The target is a phosphoglycerate mutase from Candidatus Daviesbacteria, or possibly one domain of it. Its site spans a helical face, neighbouring strands and loops. All structures and binding effects here are computed, and none is measured.

Target sequence: MTGEKVREMSNLVIVRHGEYGRDMRLNAKGRDQMYNMAEILQGVLARKNTAHILSSTAPRALDSAKILSEILNVPIEEHELLWSESGHPEDLDGAYGPIKSLQEKADLGIVVTHLEYAESLPPFLLEKEFNKFASSREVRKGEGVLLDYRREILIYLK

Starting binder, a 64-residue minibinder: MRRIDDDDRNYLYFYEDDNSLYLRRANGSEAYVDTSDGTLDILDELLDILGIDVSDVTIKLISR

Backbone model:
């Protein structure tokens, strides 16, 4: 098609990184949380042609993304804009930038981020993409939210 | 009575009052899935999204 790019993405999953220790790296519980998420995402990926991971640059997010990447055989791109905790002011429009680019090149997108974006990006995207409203809901470490672009709904993965 | 989780089967619970989905695997691992602010009229659609083959699980619909 000419003039305007076609969205390739059918699903986006926004994941909050796993539990971590004083060294700012995933601990045993965090790794187990990410193994559980990877198992869920294997089912989602089974019907997808291509997949990509976008990760916050925080060590705990990268550790989480690497577990998903290794199990799912999916490449990682790092984005500072996906880091939303103390010292990184929230910027939903900024975080949307990398996500929008991914929408054009992957059937499944996986975003590994922090509490603030894991809870606020899903309803933001639903409104941005479909003019639909949803309340923000709790997302604990190692949990995620799936946006289905065809059905225009959110599914919480725990 | 035997505990329900002593079976070698995977269980998929769908709670009709809030459209929540709970998957308990035979190996003891668990995943909990719920839908938010959407209407899913059939379990087939949710299983399709998650890539879960219905032949691999025992499905239970729960009214609370």
């Amino acid at each position: 098609m000419t003039g305007e790019k076609v969205r390739e993405m059918s699903n986006l999953v926004i994941v909050r990184h796993g539990e971590y220790g004083r060294d700012m790296r995933l601990n045993a519980k965090g790794r187990d949380q990410m193994y559980n998420m990877a198992e869920i995402l294997q089912g989602v990926l089974a019907r997808k042609n291509t997949a990509h991971i976008l990760s916050s640059t925080a060590p705990r997010a990268l550790d989480s993304a690497k577990i998903l990447s290794e199990i799912l055989n999916v490449p990682i791109e790092e984005h500072e804009l996906l880091w939303s905790e103390s010292g990184h002011p929230e910027d939903l429009d900024g975080a949307y930038g990398p996500i929008k680019s991914l929408q054009e090149k992957a059937d499944l997108g996986i975003v590994v981020t922090h509490l603030e974006y894991a809870e606020s990006l899903p309803p933001f995207l639903l409104e941005k993409e479909f003019n639909k409203f949803a309340s923000s809901r709790e997302v604990r470490k190692g949990e995620g939210v799936l946006l289905d672009y065809r059905r225009e709904i959110l599914i919480y993965l725990k | 009575m035997r505990r329900i989780d002593d079976d070698d089967r995977n269980y998929l619970y769908f709670y009709e009052d809030d459209n929540s989905l709970y998957l308990r695997r035979a190996n003891g691992s668990e995943a909990y899935v719920d839908t938010s602010d959407g209407t899913l009229d059939i379990l087939d659609e949710l299983l399709d999204i998650l890539g879960i083959d219905v032949s691999d699980v025992t499905i239970k619909l729960i009214s609370r």

The binder meets the target mainly through its third strand and its helix. Each variant is made from the running best, initially this design, and compared with it. Residues are the binder's unless marked as the target's.

## The helix and following loop

Is predicted binding better after leucine 46 to isoleucine, aspartate 48 to glutamate and glycine 51 to proline? No, it is worse. Leu46 rests on target Ile155, Asp48 forms a salt bridge with target Arg47, and Gly51 grazes the target helix. The variant has no reliable pose, so the cause is unclear.

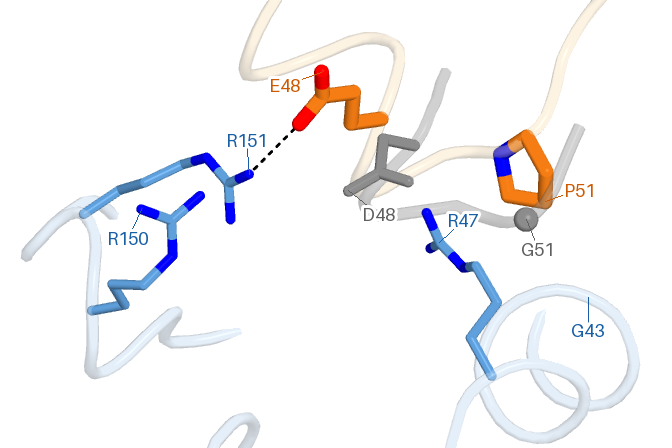
Glu48 and Pro51 near target Arg47 and Arg151, with old side chains gray, new ones orange and target residues blue. These views use one predicted model apiece and draw its polar contacts as dashes; the discussion ignores those that don't recur across predictions.

## Two acids and a leucine

Do glutamate 30 to aspartate, aspartate 48 to glutamate and leucine 50 to alanine enhance predicted binding? No, they reduce it, and the binder cannot be placed confidently. Glu30 and Leu50 make only glancing contacts beforehand, while lengthening Asp48 may disturb its pairing with target Arg47.

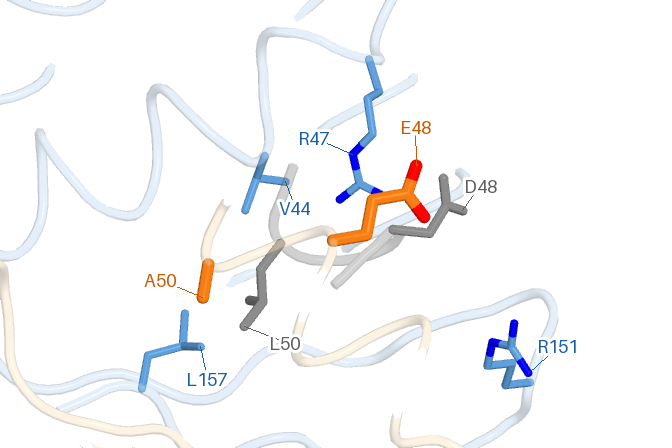
Glu48 and Ala50 near target Val44, Arg47 and Leu157.

## The loop before the helix

How does leucine 40 to asparagine affect the modelled bound state? It is greatly stabilised. Neither residue touches the target steadily, yet Ser29 gains a hydrogen bond to target Glu39, Glu30 a backbone hydrogen bond to target Asn36, and Asp37 packing against target Ile153. The effect seems indirect, perhaps through loop shape. Asn40 is carried forward in the new running best.

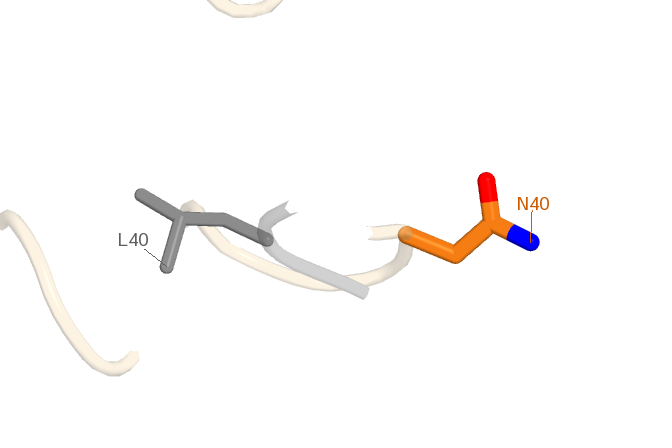
Leucine 40 to asparagine in superimposed designs, with no target residue close enough to draw.

## Two loops and the helix

Is predicted binding better after asparagine 19 to glycine, glycine 38 to leucine and isoleucine 42 to glutamate? No, it is much worse, with no dependable pose. Of the original residues only Ile42 brushes the target, at Ile153, so lost contacts explain little.

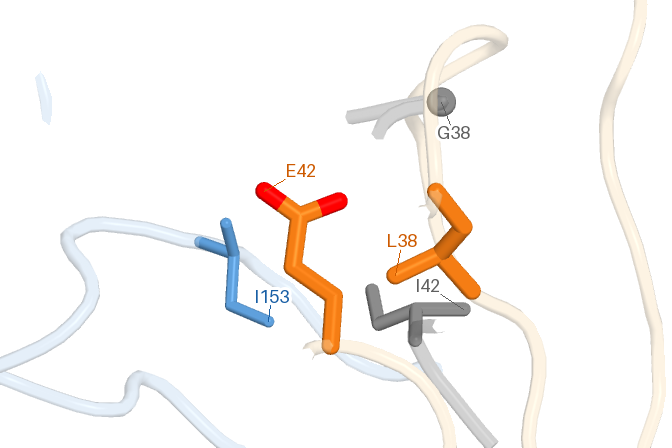
Glu42 and Leu38 near target Ile153.

## Around the target's Ile40

Does the variant with alanine 31 to histidine, aspartate 37 to asparagine and leucine 50 to valine enhance predicted binding? No, it sharply reduces it, and the pose is uncertain. In the running best, Ala31 sits against target Ile40, Asp37 against target Ile153, and Leu50 skims the target helix. Histidine's ring may be too bulky there.

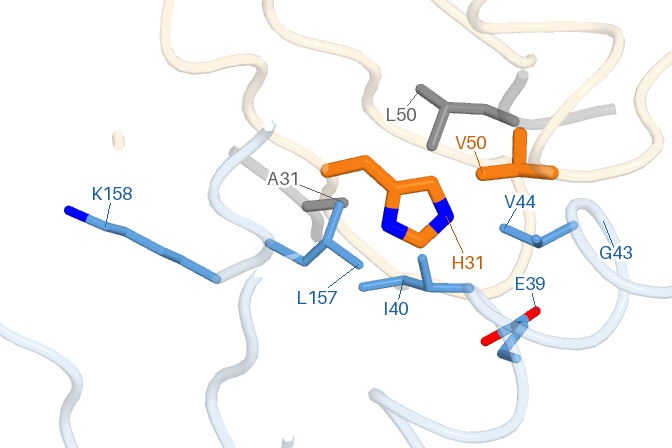
His31 and Val50 in superimposed designs, near target Ile40, Val44 and Leu157.

## Glutamates on the third strand

What do tyrosine 32 to glutamate, aspartate 34 to glutamate and leucine 50 to isoleucine do to the modelled bound state? They destabilise it. Glu32 keeps tyrosine's contacts with target Lys158. Glu34 keeps aspartate's bonds to target Arg137 and Tyr156 and adds a salt bridge to target Lys158. Position 50 still makes only light contact. These contacts do not explain the loss.

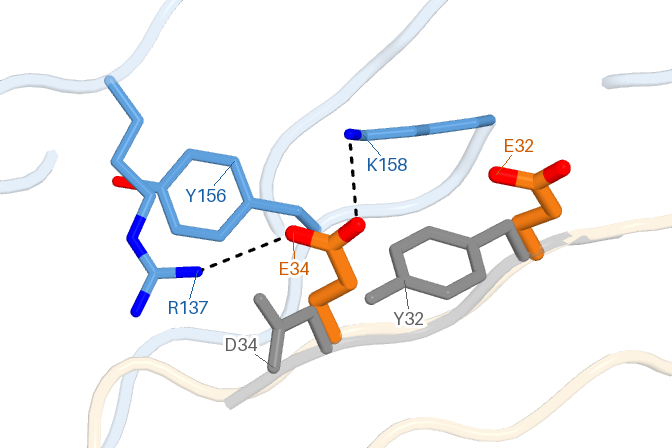
Glu34 and Glu32 near target Arg137, Tyr156 and Lys158.

## Rings and a methionine

Is predicted binding better after arginine 25 to histidine, alanine 31 to phenylalanine and threonine 35 to methionine? No, it is far worse, and no convincing pose emerges. Histidine is a poor substitute for Arg25's salt bridge to target Glu39, and methionine lacks Thr35's hydroxyl for bonding to the backbone of target Leu154. Phenylalanine may also crowd target Ile40.

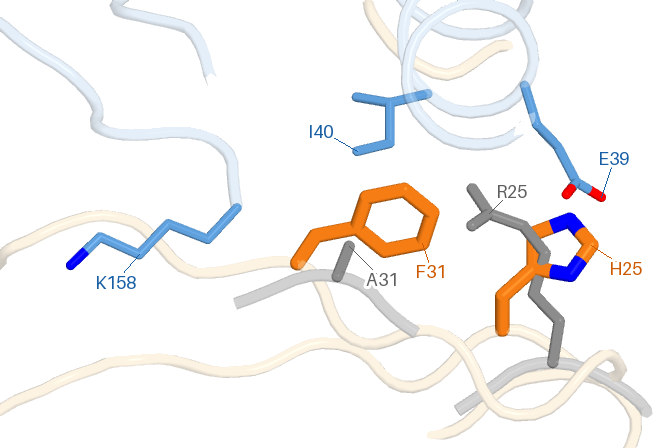
Phe31 and His25 in superimposed designs, near target Glu39 and Ile40.

## Just past the third strand

Does serine 36 to phenylalanine enhance predicted binding? No, it greatly reduces it. Ser36's backbone hydrogen bond with target Leu154 gives way to a ring lying on target Ile153. The binder shifts, gaining backbone bonds to target Tyr156 and Lys158 but losing contacts with target Asn36 and Glu39. The new packing apparently does not repay the losses.

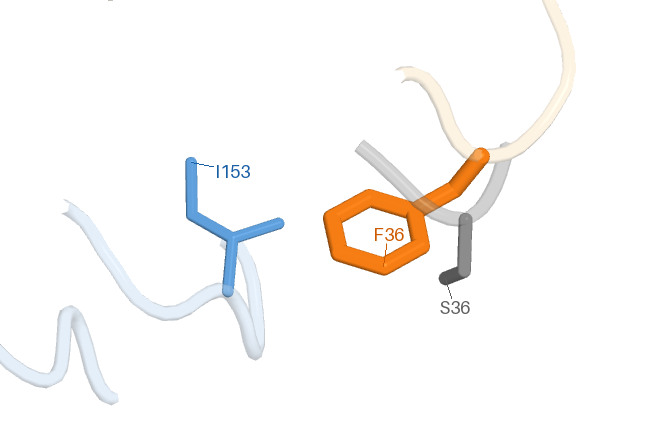
Phe36 near target Ile153, with the two designs superimposed.

## Conservative exchanges

How does the modelled bound state respond to tyrosine 32 to phenylalanine, aspartate 48 to glutamate and isoleucine 49 to leucine? It is strongly destabilised, with no trustworthy pose. Originally Tyr32 lies on target Lys158, Asp48 bridges target Arg47 and Arg151, and Ile49 nestles among target Leu146, Asp148, Arg151 and Ile155. Similar chemistry evidently does not guarantee a similar fit.

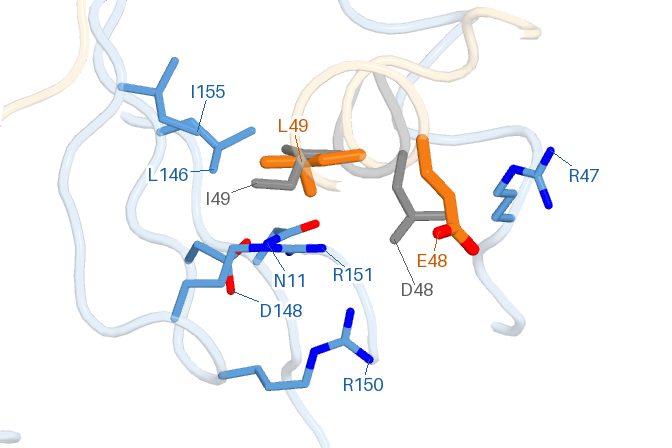
Leu49 and Glu48 near target Arg47, Leu146, Arg151 and Ile155.

## Changes across three strands

Is predicted binding better after arginine 25 to phenylalanine, tyrosine 32 to glutamate and threonine 58 to isoleucine? Better, yes. Phe25 trades arginine's salt bridge with target Glu39 for hydrophobic contact with target Ile40. The binder shifts, so position 32 bonds to the backbone of target Tyr156, and Glu30 takes over its backbone bond to target Lys158. The Glu32 side chain forms salt bridges with target Arg137 and Lys158. Asn27 gains contacts with target Asn36, Ala31 leaves target Ile40, and position 58 has no steady target contact.

No one substitution can take the credit, especially as Glu32 also appears in an earlier losing variant. All three are carried forward in the new running best.

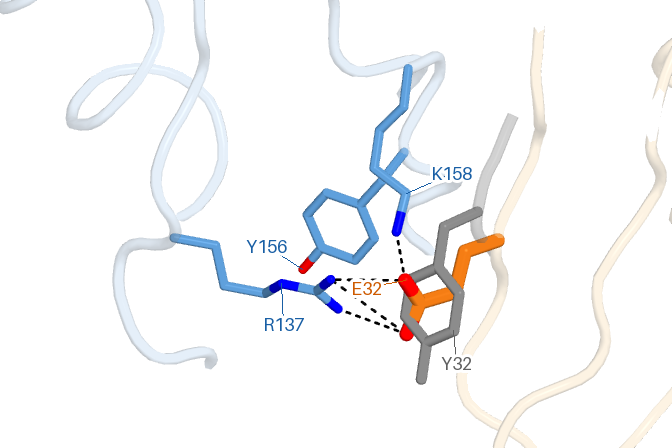
Tyrosine 32 to glutamate in superimposed designs, near target Arg137, Tyr156 and Lys158.

## Around the target's Ile155

Do arginine 3 to glutamate, valine 33 to isoleucine and isoleucine 49 to methionine enhance predicted binding? No, they reduce it heavily. Position 3 stays out of steady contact, and Ile33 keeps valine's hold on target Ile155. Met49 retains target Leu146 and reaches target Asn11, but loses target Asp148, Arg151 and Ile155. Leu46 also leaves target Ile155, suggesting a disturbed helix fit.

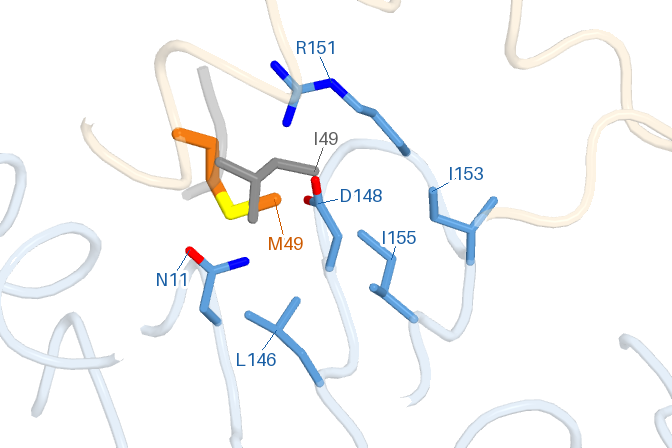
Met49 near target Asn11, Leu146 and Ile155.

## Two strands and the helix

What is the impact of tyrosine 22 to glutamine, serine 29 to alanine and isoleucine 49 to leucine on the modelled bound state? It is greatly destabilised, and its pose is unresolved. Tyr22 has no steady contact to lose, while Ser29 leans on target Ile40. Leucine branches farther from the backbone than isoleucine and may fit the pocket by target Ile155 poorly.

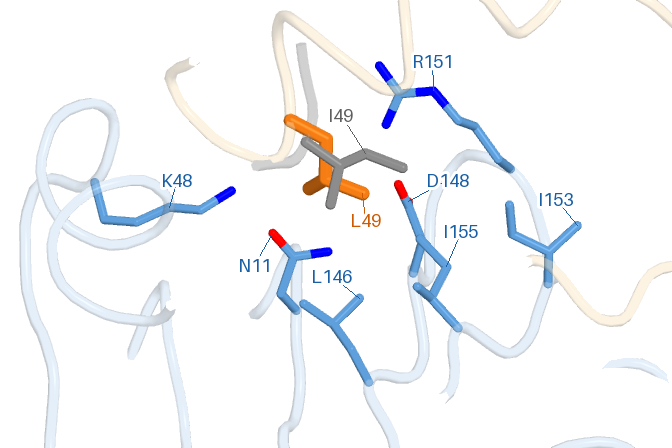
Leu49 near target Leu146, Asp148, Arg151 and Ile155.

## Both ends and the helix

Is predicted binding better after isoleucine 4 to methionine, isoleucine 49 to methionine and lysine 60 to glutamate? No, it is much worse, without a credible pose. Only Ile49 among these touches the target steadily, making its replacement the main suspect.

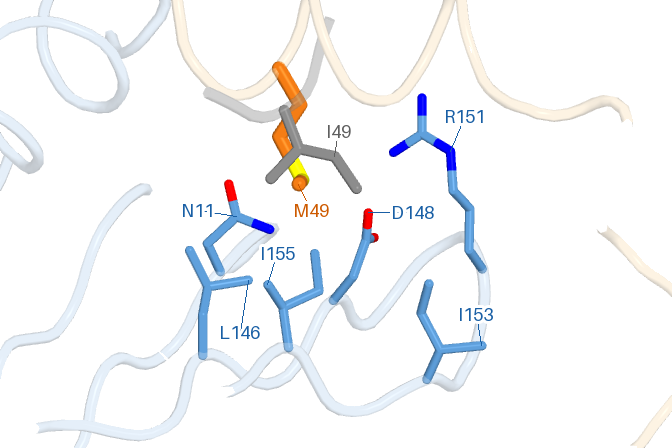
Met49 near target Leu146, Arg151 and Ile155.

## Branching and charge

Does the variant with alanine 31 to valine, glutamate 32 to serine and leucine 50 to isoleucine enhance predicted binding? No, it reduces it. Val31 turns slight contact into packing on target Ile40 and Leu157, and Ile50 gains a backbone bond with target Val44. Ser32 keeps its backbone bond but loses the salt bridges to target Arg137 and Lys158, which may outweigh those gains.

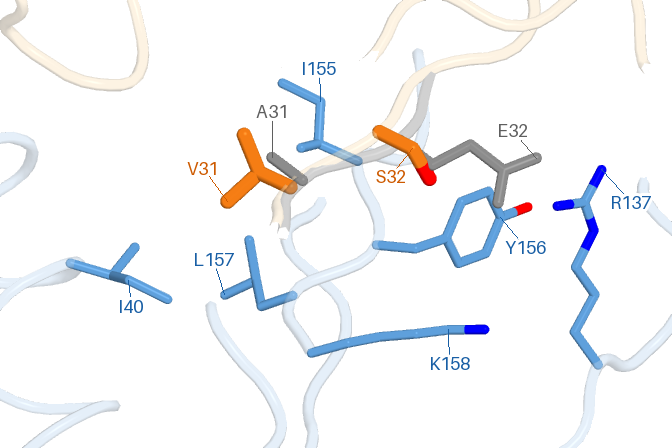
Ser32 and Val31 near target Ile40, Arg137 and Lys158.

## Rearranged charges

How do glutamate 30 to lysine, glutamate 32 to aspartate and leucine 50 to aspartate affect the modelled bound state? They severely destabilise it, leaving no reliable placement. Glu30 bonds to the backbone of target Lys158, where a lysine could meet repulsion. Asp32 shortens a salt-bridging side chain, and Asp50 brings charge to a greasy patch that leucine skims.

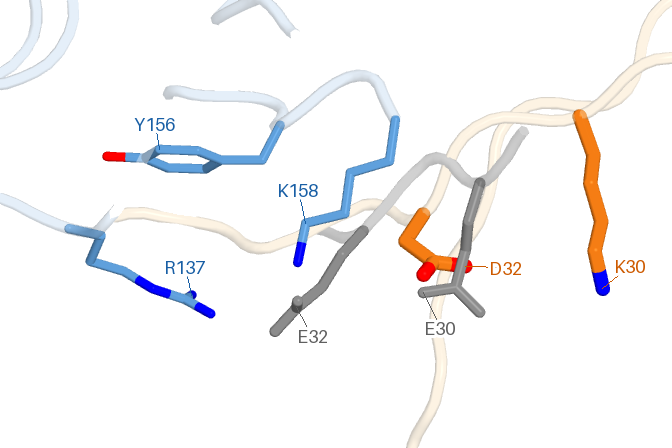
Asp32 and Lys30 near target Arg137 and Lys158.

## The salt bridges

Is predicted binding better after glutamate 32 to aspartate, glutamate 45 to methionine and aspartate 48 to glutamate? No, it is far worse. Asp32 preserves glutamate's bonds. Met45 packs against target Arg151 and Ile153 but gives up the salt bridge to that arginine, and Glu48 keeps target Arg151 while losing target Arg47. The helix's lost charge pairs are a plausible cause.

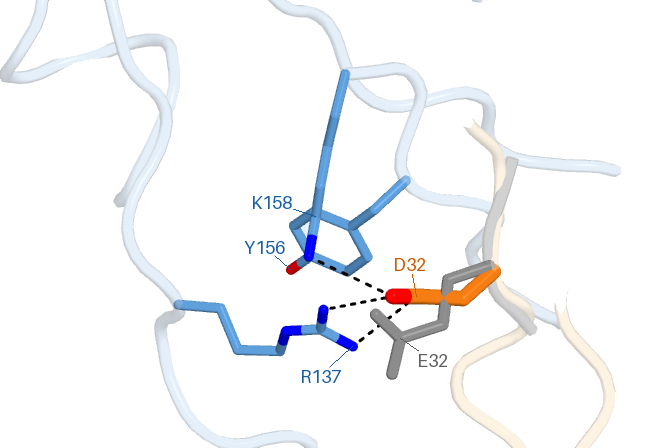
Asp32 near target Arg137, Tyr156 and Lys158.

## The start of the third strand

Do serine 29 to histidine, glutamate 30 to leucine and isoleucine 42 to serine enhance predicted binding? No, they cut it sharply. His29 keeps target Ile40 and adds target Asn36, Leu30 retains the backbone bond to target Lys158, and Ser42 loses a faint touch on target Ile153. These contacts hardly explain the drop, though removing an acid near the target's lysine may contribute.

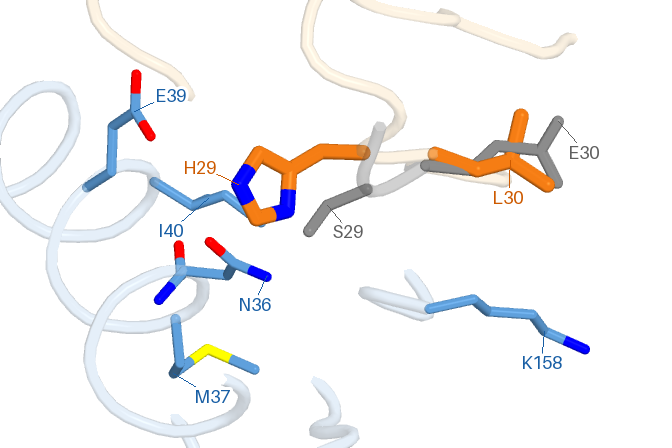
His29 and Leu30 near target Asn36, Ile40 and Lys158.

## Aliphatic side chains

What happens to the modelled bound state with phenylalanine 25 to leucine, glutamate 30 to isoleucine and glycine 51 to leucine? It is greatly destabilised. Leu25 still meets target Ile40, Ile30 keeps its backbone bond, and Leu51 adds packing on target Gly43 and Arg47. Asn27 loses packing on target Asn36, but Ser20 and Asp34 gain bonds to target Arg137, so the contacts offer no clear explanation.

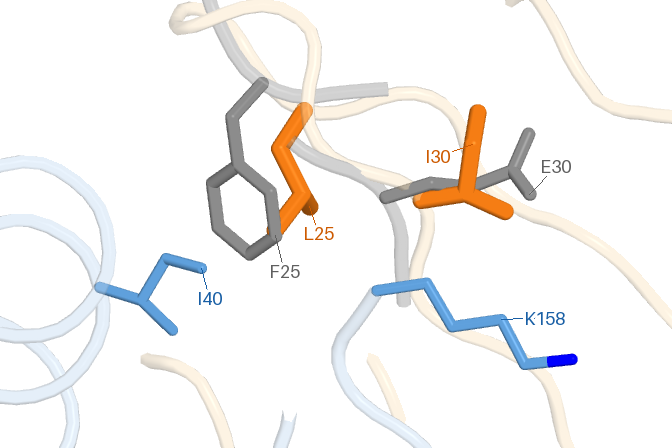
Ile30 and Leu25 near target Ile40 and Lys158.

## Position 49 alone

Is predicted binding better after isoleucine 49 to methionine by itself? No, it is far worse, and the binder has no dependable pose. This substitution is therefore enough to do the damage. The pocket around target Leu146 and Ile155 seems to prefer isoleucine's compact, branched shape to a long, flexible chain.

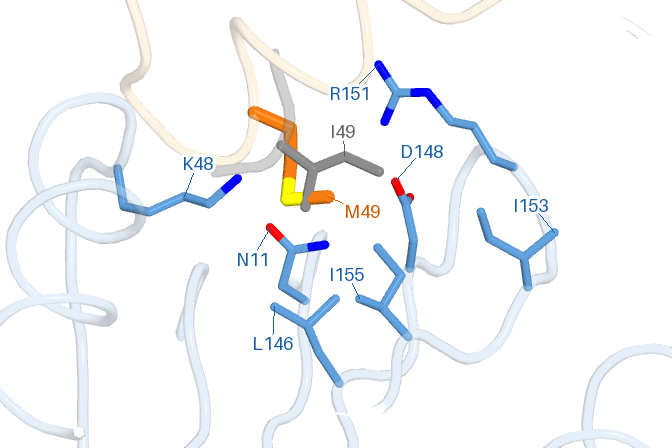
Met49 near target Leu146, Asp148, Arg151 and Ile155.

## What the target wants

The best design overall carries leucine 40 to asparagine, arginine 25 to phenylalanine, tyrosine 32 to glutamate and threonine 58 to isoleucine. It has a confidently modelled interface and is predicted to bind far better than the start.

Final sequence: MRRIDDDDRNYLYFYEDDNSLYLRFANGSEAEVDTSDGTNDILDELLDILGIDVSDVIIKLISR

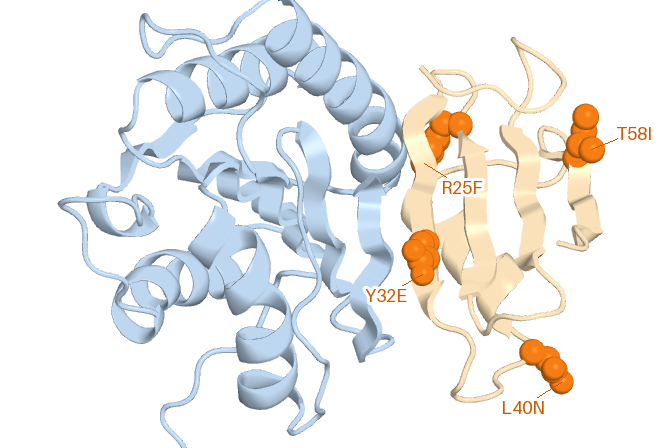
The final complex, with the target pale blue, the binder pale orange and side chains differing from the start as orange spheres.

The predictions favor a strand pairing with target Tyr156 and Lys158 through the backbone at positions 32 and 30, with glutamates at both and Glu32 bridging target Arg137 and Lys158. Phe25 and the small Ser29 cover target Ile40, while the polar Asn27 bonds to target Asn36 and Glu39. Hydrophobic Val33, Leu46 and Ile49 gather on target Ile155. Beside them, Glu45 pairs with target Arg151, and the short Asp48 with target Arg47 and Arg151. Asparagine is favored over leucine at 40, despite making no steady contact.

The clearest things to avoid are methionine at 49 and, in the pose where it is tried, phenylalanine at 36. Leucine at 49, glutamate at 48, rings at 31 and replacements for Glu30 or Leu50 also accompany weaker predicted binding, though only alongside other substitutions.